The target is an HPt domain-containing protein from a Spirochaetales bacterium.

Target sequence: MHAVEEHHRFDKLIRKYYCDQQMIRELLKILVRDLPNSLHELEAGLMETNVAKVRKAAHSLANISGTVLESEILDLARKVEYACASQNLKEAELYLPPLRERVSELCVDAGKFLQVS

Starting minibinder sequence: MTDKELVEKAKELYNRIEASGFKDKELIKEFSDVMTELPKTSKARGIFDILKPSLDGELISVALKFINKYLNEYLKKL

Structure prediction before any mutation:
């Protein structure tokens, strides 16, 4: 599904930014760089049982995803933040597999968009 | 304030925020207040509304750079 339709994934984003292709490319370059880094920090925080580190990484994921209008990743990241506020790393850990999958898919789609543009 | 005066103020605040290394929270708040007075139909205001949540995070320099781009474009028309 996503492999065939990756160009359509960013149509809403493009319209929101007044079809400013230069801005969209710059945002997607930052996304591809920073989302995986923040996810790795979240994973590291979980391994270290470091609630503050997990919460900080989730906050970064939420900010980046919100900027590019990726509501599913934003929602998952906020759920991790909320779980960390309650000191509930077991709940935060439950959101990691879907977060990993969605971030990977988004970065692949963004990478393809950047190569064609 | 006229739209031109608002844009000139916002650009002056952007320059000061940039000079502070994007760390002066009072200037960022003042910038945000000025931006909310611009017409909602302007592209500069539209981009600000989308990027406002990013002004409290690690993308602040990128967000403000984009907003400043549209402030420059708006000023050319005023």
């Amino acid at each position: 599904m996503h492999a065939v339709e990756e160009h359509h994934r960013f149509d809403k984003l493009i319209r929101k930014y007044y079809c400013d292709q230069q801005m969209i490319r710059e945002l997607l370059k930052i996304l591809v760089r920073d989302l995986p880094n923040s996810l790795h920090e979240l994973e590291a925080g979980l391994m270290e049982t470091n609630v503050a580190k997990v919460r900080k990484a989730a906050h970064s994921l939420a900010n980046i995803s919100g900027t590019v209008l990726e509501s599913e990743i934003l929602d998952l990241a906020r759920k991790v933040e909320y779980a960390c506020a309650s000191q509930n790393l077991k709940e935060a850990e439950l959101y990691l597999p879907p977060l990993r999958e969605r971030v990977s898919e988004l970065c692949v789609d963004a990478g393809k968009f950047l190569q064609v543009s | 304030m006229t739209d031109k005066e608002l844009v000139e103020k916002a650009k002056e605040l952007y320059n000061r925020i940039e000079a502070s290394g994007f760390k002066d929270k009072e200037l960022i708040k003042e910038f945000s207040d000025v931006m909310t007075e611009l017409p909602k139909t302007s592209k500069a205001r539209g981009i600000f509304d989308i990027l406002k949540p990013s002004l409290d995070g690690e993308l602040i320099s990128v967000a403000l750079k984009f907003i400043n781009k549209y402030l420059n474009e708006y000023l050319k028309k005023l």

All structures and effects on binding described here come from computed models of the complex, not from measurements.

The first trial puts methionine in place of Pro53, in the binder's third helix. Predicted binding is improved. Proline has no steady contact with the target, whereas methionine reaches Gly66, where the lack of a side chain plausibly leaves room for it. Removing a proline may also steady the helix. Nearby, the binder's Leu51 gains contact with target Thr67, while Ser54 and Leu59 lose theirs. This design becomes the reference, the best so far, on which the next substitutions are made.

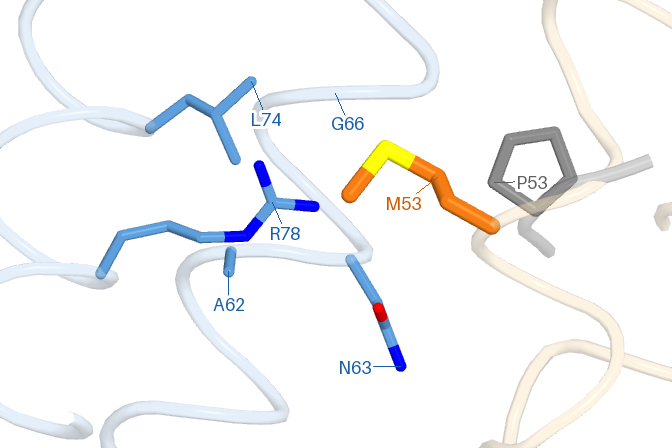
Methionine (orange, new side chain) in place of Pro53 (gray, old side chain), with target Ala62, Asn63, Gly66, Leu74 and Arg78 in blue. Throughout, dashed lines are the polar contacts of just the one model drawn; the text goes by what most predictions agree on, which may be fewer bonds.

Trial 2 combines tyrosine in place of Lys43, in the third helix, with tyrosine in place of Glu58, in the following loop. The predicted effect is strongly negative. In the reference, Lys43 lies against target Tyr18 and Glu58 only grazes target Ser60. The variant cannot be placed reliably on the target, so its contacts are unknown, and neither substitution is kept.

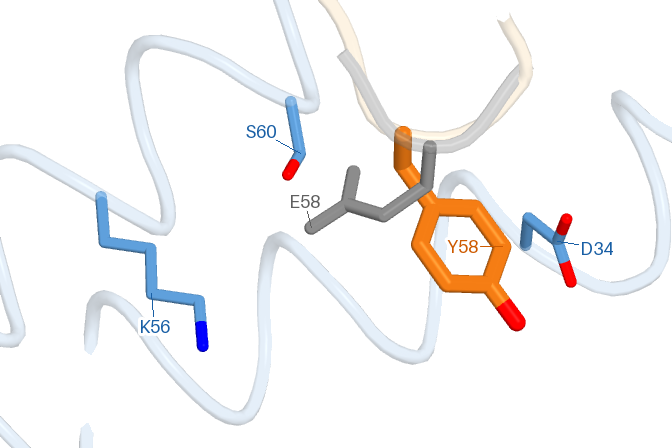
Tyrosine in place of Glu58, overlaid on the reference pose, with target Asp34, Lys56 and Ser60.

Trial 3 tests tyrosine in place of Lys43 alone. The design is much less likely to bind, by the model, and has no dependable binding position. A rigid ring may fit beside target Tyr18 less well than lysine's flexible, charged chain. This substitution is enough to account for trial 2, leaving the effect of Tyr58 unknown.

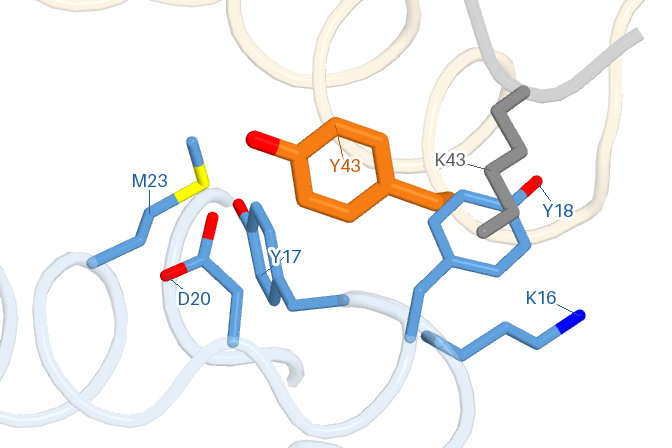
Tyrosine in place of Lys43, overlaid on the reference pose, with target Lys16, Tyr17, Tyr18, Asp20 and Met23.

With methionine in place of Lys43 and threonine in place of Asp56, trial 4 reduces predicted binding. The pair removes the charged chain beside target Tyr18 and the aspartate that hydrogen-bonds to target His59. The modelled arrangement is uncertain, and either substitution could be responsible. The reference stays as it is.

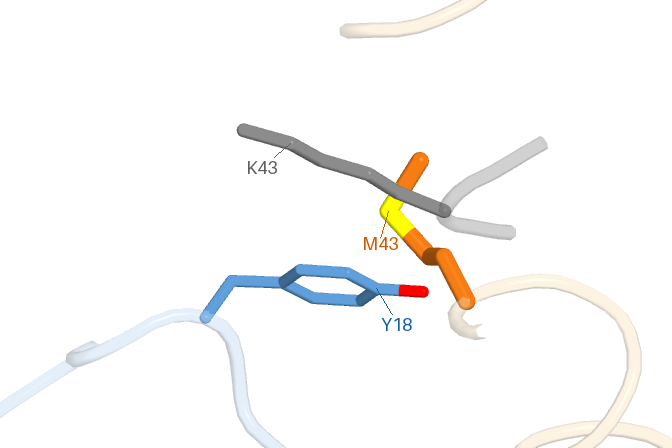
Methionine in place of Lys43, overlaid on the reference pose, with target Tyr18.

Trial 5 has arginine in place of Lys43 and alanine in place of Ser54. The predicted effect is positive. Arginine rests on target Tyr18 as lysine did, and alanine, like serine, only brushes target Asn63 and Thr67, so the contacts do not explain the gain. Arginine's flat, charged end often suits aromatic rings, and alanine favors helices, but neither can be credited separately. Both are carried forward.

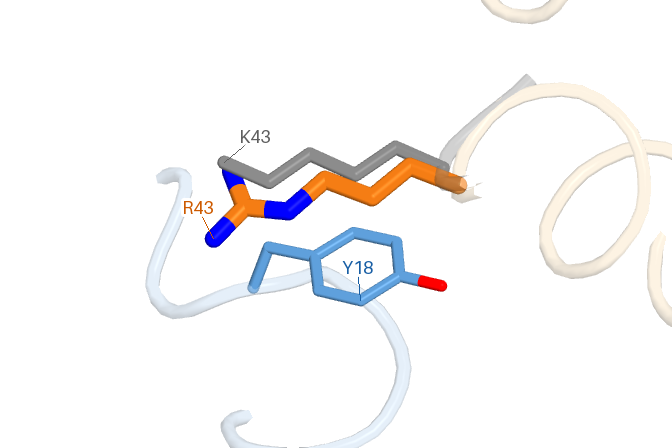
Arginine in place of Lys43, with target Tyr18.

Alanine in place of Ile47, in the third helix, is trial 6. Predicted binding is sharply reduced, and the model settles on no clear complex. Isoleucine sits against target Tyr17 and Tyr18, and a lone methyl group probably cannot cover those rings as its larger hydrophobic side chain does. Ile47 stays.

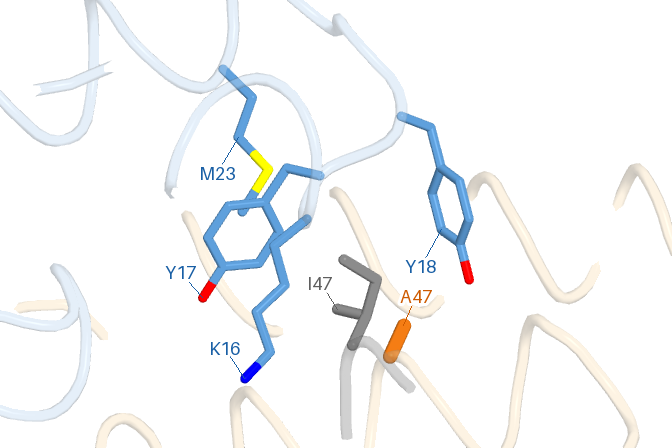
Alanine in place of Ile47, with target Lys16, Tyr17, Tyr18 and Met23.

Trial 7 moves to the binder's fourth helix, with tyrosine in place of Phe66. Predicted binding is essentially unchanged. Both rings touch target Met23 and Glu26. Tyrosine adds a hydrogen bond to Glu26 but gives up contact with target Leu27, and these changes may offset each other. The reference keeps phenylalanine.

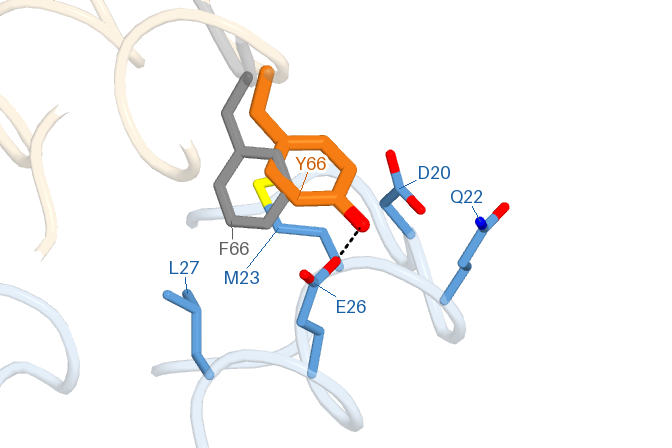
Tyrosine in place of Phe66, with target Asp20, Gln22, Met23, Glu26 and Leu27.

Trial 8 pairs isoleucine in place of Leu59, in the loop, with tyrosine in place of Phe66. By the model, this design is more likely to bind. Position 59 trades contact with target Ile64 for Ile30, Tyr66 again bonds to target Glu26, and the binder's Glu58 loses a hydrogen bond to target Ser60. Since Tyr66 alone made little difference, the gain appears to come from Ile59, at least alongside Tyr66, perhaps because its branching suits the hydrophobic surface at Ile30. Both enter the reference.

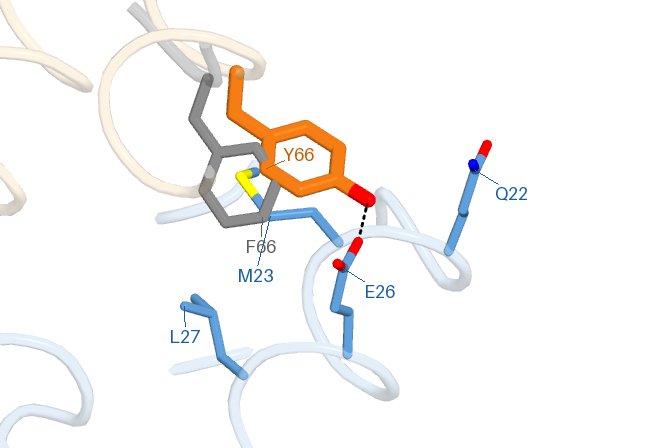
Tyrosine in place of Phe66, with target Gln22, Met23, Glu26 and Leu27.

In trial 9, phenylalanine in place of Gly46, in the third helix, has a large negative predicted effect. Glycine lies at the edge of contact with target Tyr18. The new ring reaches target Lys16, but the binder's Ile47 and Tyr70 both lose Tyr18, and its Leu51 loses target Thr67. The added bulk seems to shift the binder, at a cost that new contacts from its loop do not repay. Glycine is retained.

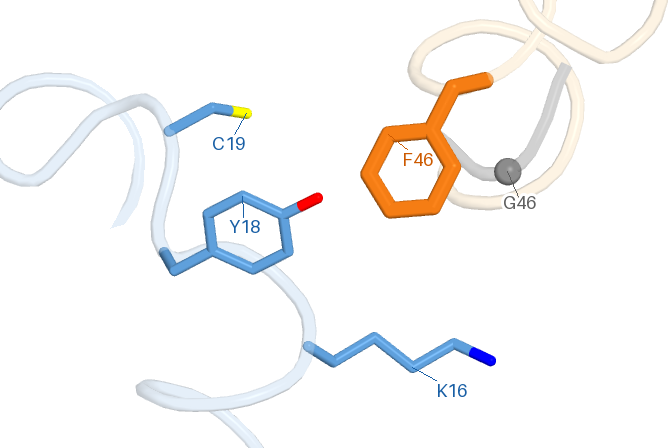
Phenylalanine in place of Gly46, with target Lys16, Tyr18 and Cys19.

Trial 10 introduces tyrosine in place of Arg43 and lysine in place of Met53. Predicted binding falls steeply, with no trustworthy placement on the target. In the reference, Arg43 touches target Tyr18, and Met53 lies across target Asn63, Gly66 and Leu74. A charge may suit that uncharged patch poorly, but Tyr43 was damaging by itself earlier, so lysine's share is unknown. Both are dropped.

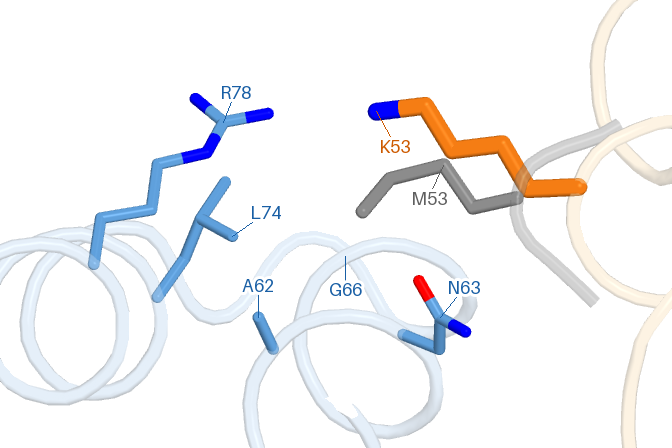
Lysine in place of Met53, with target Ala62, Asn63, Gly66, Leu74 and Arg78.

Glycine in place of Met53 and serine in place of Val62 make up trial 11. The model rates this design far less likely to bind and cannot position it with confidence. Glycine has no side chain to reach target Gly66 and Leu74, while serine is smaller and more polar than the valine that meets target Glu26 and Ile30. Lost hydrophobic contact at either site could explain the result, and the reference stands.

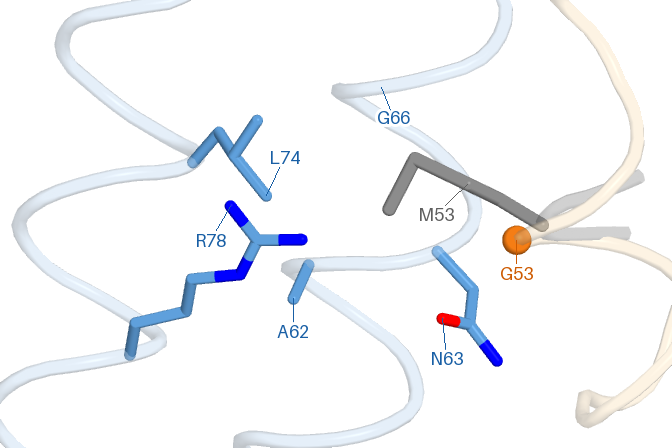
Glycine in place of Met53, overlaid on the reference pose, with target Ala62, Asn63, Gly66, Leu74 and Arg78.

Trial 12, serine in place of Ile50 in the third helix, improves predicted binding. Isoleucine touches target Lys16, Tyr17, Thr67 and Leu69. Serine keeps only Lys16 and Tyr17, but gains a backbone hydrogen bond with Tyr17. The binder's Tyr66 also picks up target Gln22, while its Leu51 loses Thr67. The smaller side chain may let the helix settle close enough to form the new bond. Ser50 joins the reference.

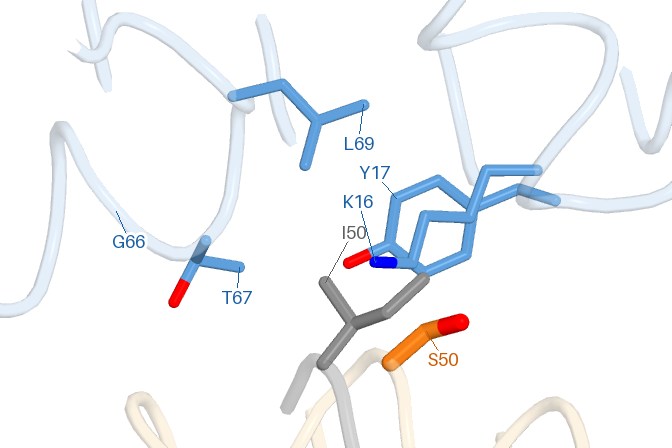
Serine in place of Ile50, with target Lys16, Tyr17, Gly66, Thr67 and Leu69.

For trial 13, with glutamate in place of Ile47, the predicted effect is strongly negative, and no reliable complex emerges. Isoleucine now contacts target Tyr17, Tyr18 and Met23, a largely nonpolar cluster where a carboxylate would probably be costly to bury. Together with the alanine result, this suggests the position needs both size and hydrophobicity. Ile47 is kept.

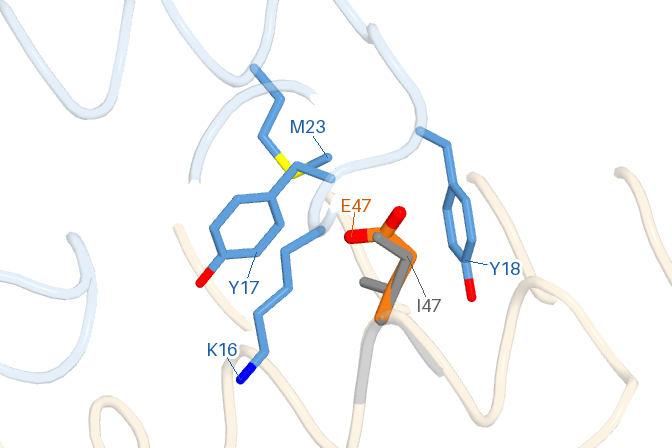
Glutamate in place of Ile47, overlaid on the reference pose, with target Lys16, Tyr17, Tyr18 and Met23.

Trial 14 puts tyrosine in place of Lys69, in the fourth helix. Predicted binding is reduced. Lysine forms a salt bridge with target Asp20, whereas the neutral tyrosine finds no lasting partner. The binder's Tyr66 also loses target Gln22, and its Tyr70 loses target Tyr18, so the charge pair may help hold this end of the helix down. Lysine remains.

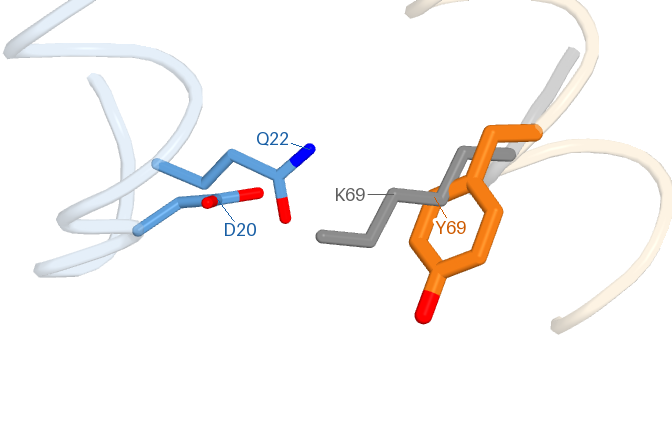
Tyrosine in place of Lys69, with target Asp20 and Gln22.

Trial 15 takes glutamine in place of Ile59 and phenylalanine in place of Tyr66. The design is much less likely to bind, by the model, and its placement is uncertain. A polar amide replaces the hydrophobic partner of target Ile30, and the hydroxyl that bonds to target Glu26 is gone. The two rings performed alike in trial 7, which makes glutamine the likelier cause, though it is not tested alone. Neither is adopted.

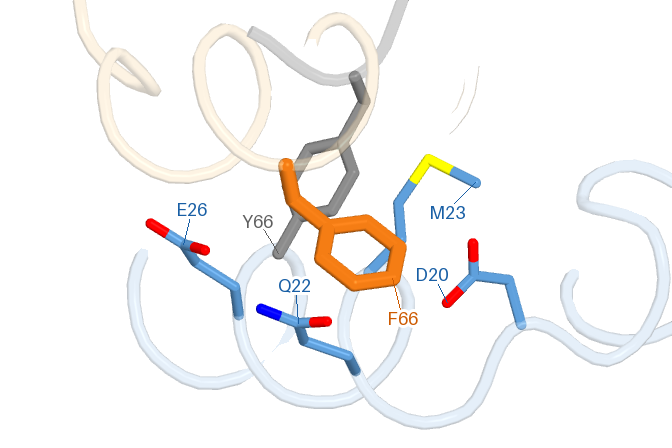
Phenylalanine in place of Tyr66, overlaid on the reference pose, with target Asp20, Gln22, Met23 and Glu26.

With aspartate in place of Ile47 and threonine in place of Met53, trial 16 greatly reduces predicted binding and yields no well-defined complex. Aspartate brings a charge to the site facing target Tyr17, Tyr18 and Met23, as glutamate did, and threonine may be too short to span target Gly66 and Leu74. Their effects cannot be separated, and both are discarded.

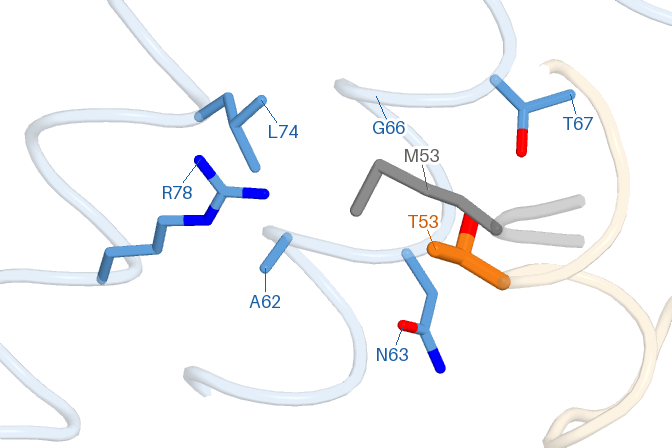
Threonine in place of Met53, with target Ala62, Asn63, Gly66, Thr67, Leu74 and Arg78.

The best design overall is the reference from trial 12, carrying Arg43, Ser50, Met53, Ala54, Ile59 and Tyr66. Its interface is modelled with confidence, and its predicted binding is greatly improved over the start.

Final sequence: MTDKELVEKAKELYNRIEASGFKDKELIKEFSDVMTELPKTSRARGIFDSLKMALDGEIISVALKYINKYLNEYLKKL

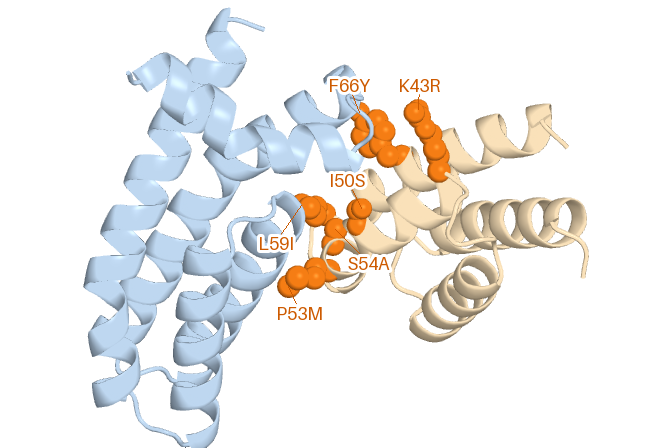
The final complex, with the target pale blue, the binder pale orange and side chains that differ from the start as orange spheres.

The predictions favor a binder whose third helix covers target Tyr17, Tyr18 and Met23 with a sizeable hydrophobic residue, Ile47, flanked by a long basic side chain at 43 and small residues at 46 and 50. Further along, Met53 reaches target Gly66 and Leu74, Asp56 makes backbone hydrogen bonds with target His59 and Asn63, and the branched Ile59 and Val62 cover target Ile30. On the fourth helix, an aromatic ring at 66 lies against target Met23, Lys65 pairs with target Glu26, and Lys69 and Tyr70 engage target Asp20. Lys65 and Tyr70 are supported only by their modelled contacts.

The predictions disfavor alanine or an acid at binder position 47, tyrosine at 43, a bulky ring at 46 and loss of the positive charge at 69. Shrinking the hydrophobic residues at 53, 59 and 62 or making them polar also looks unfavorable, although that evidence comes only from paired substitutions.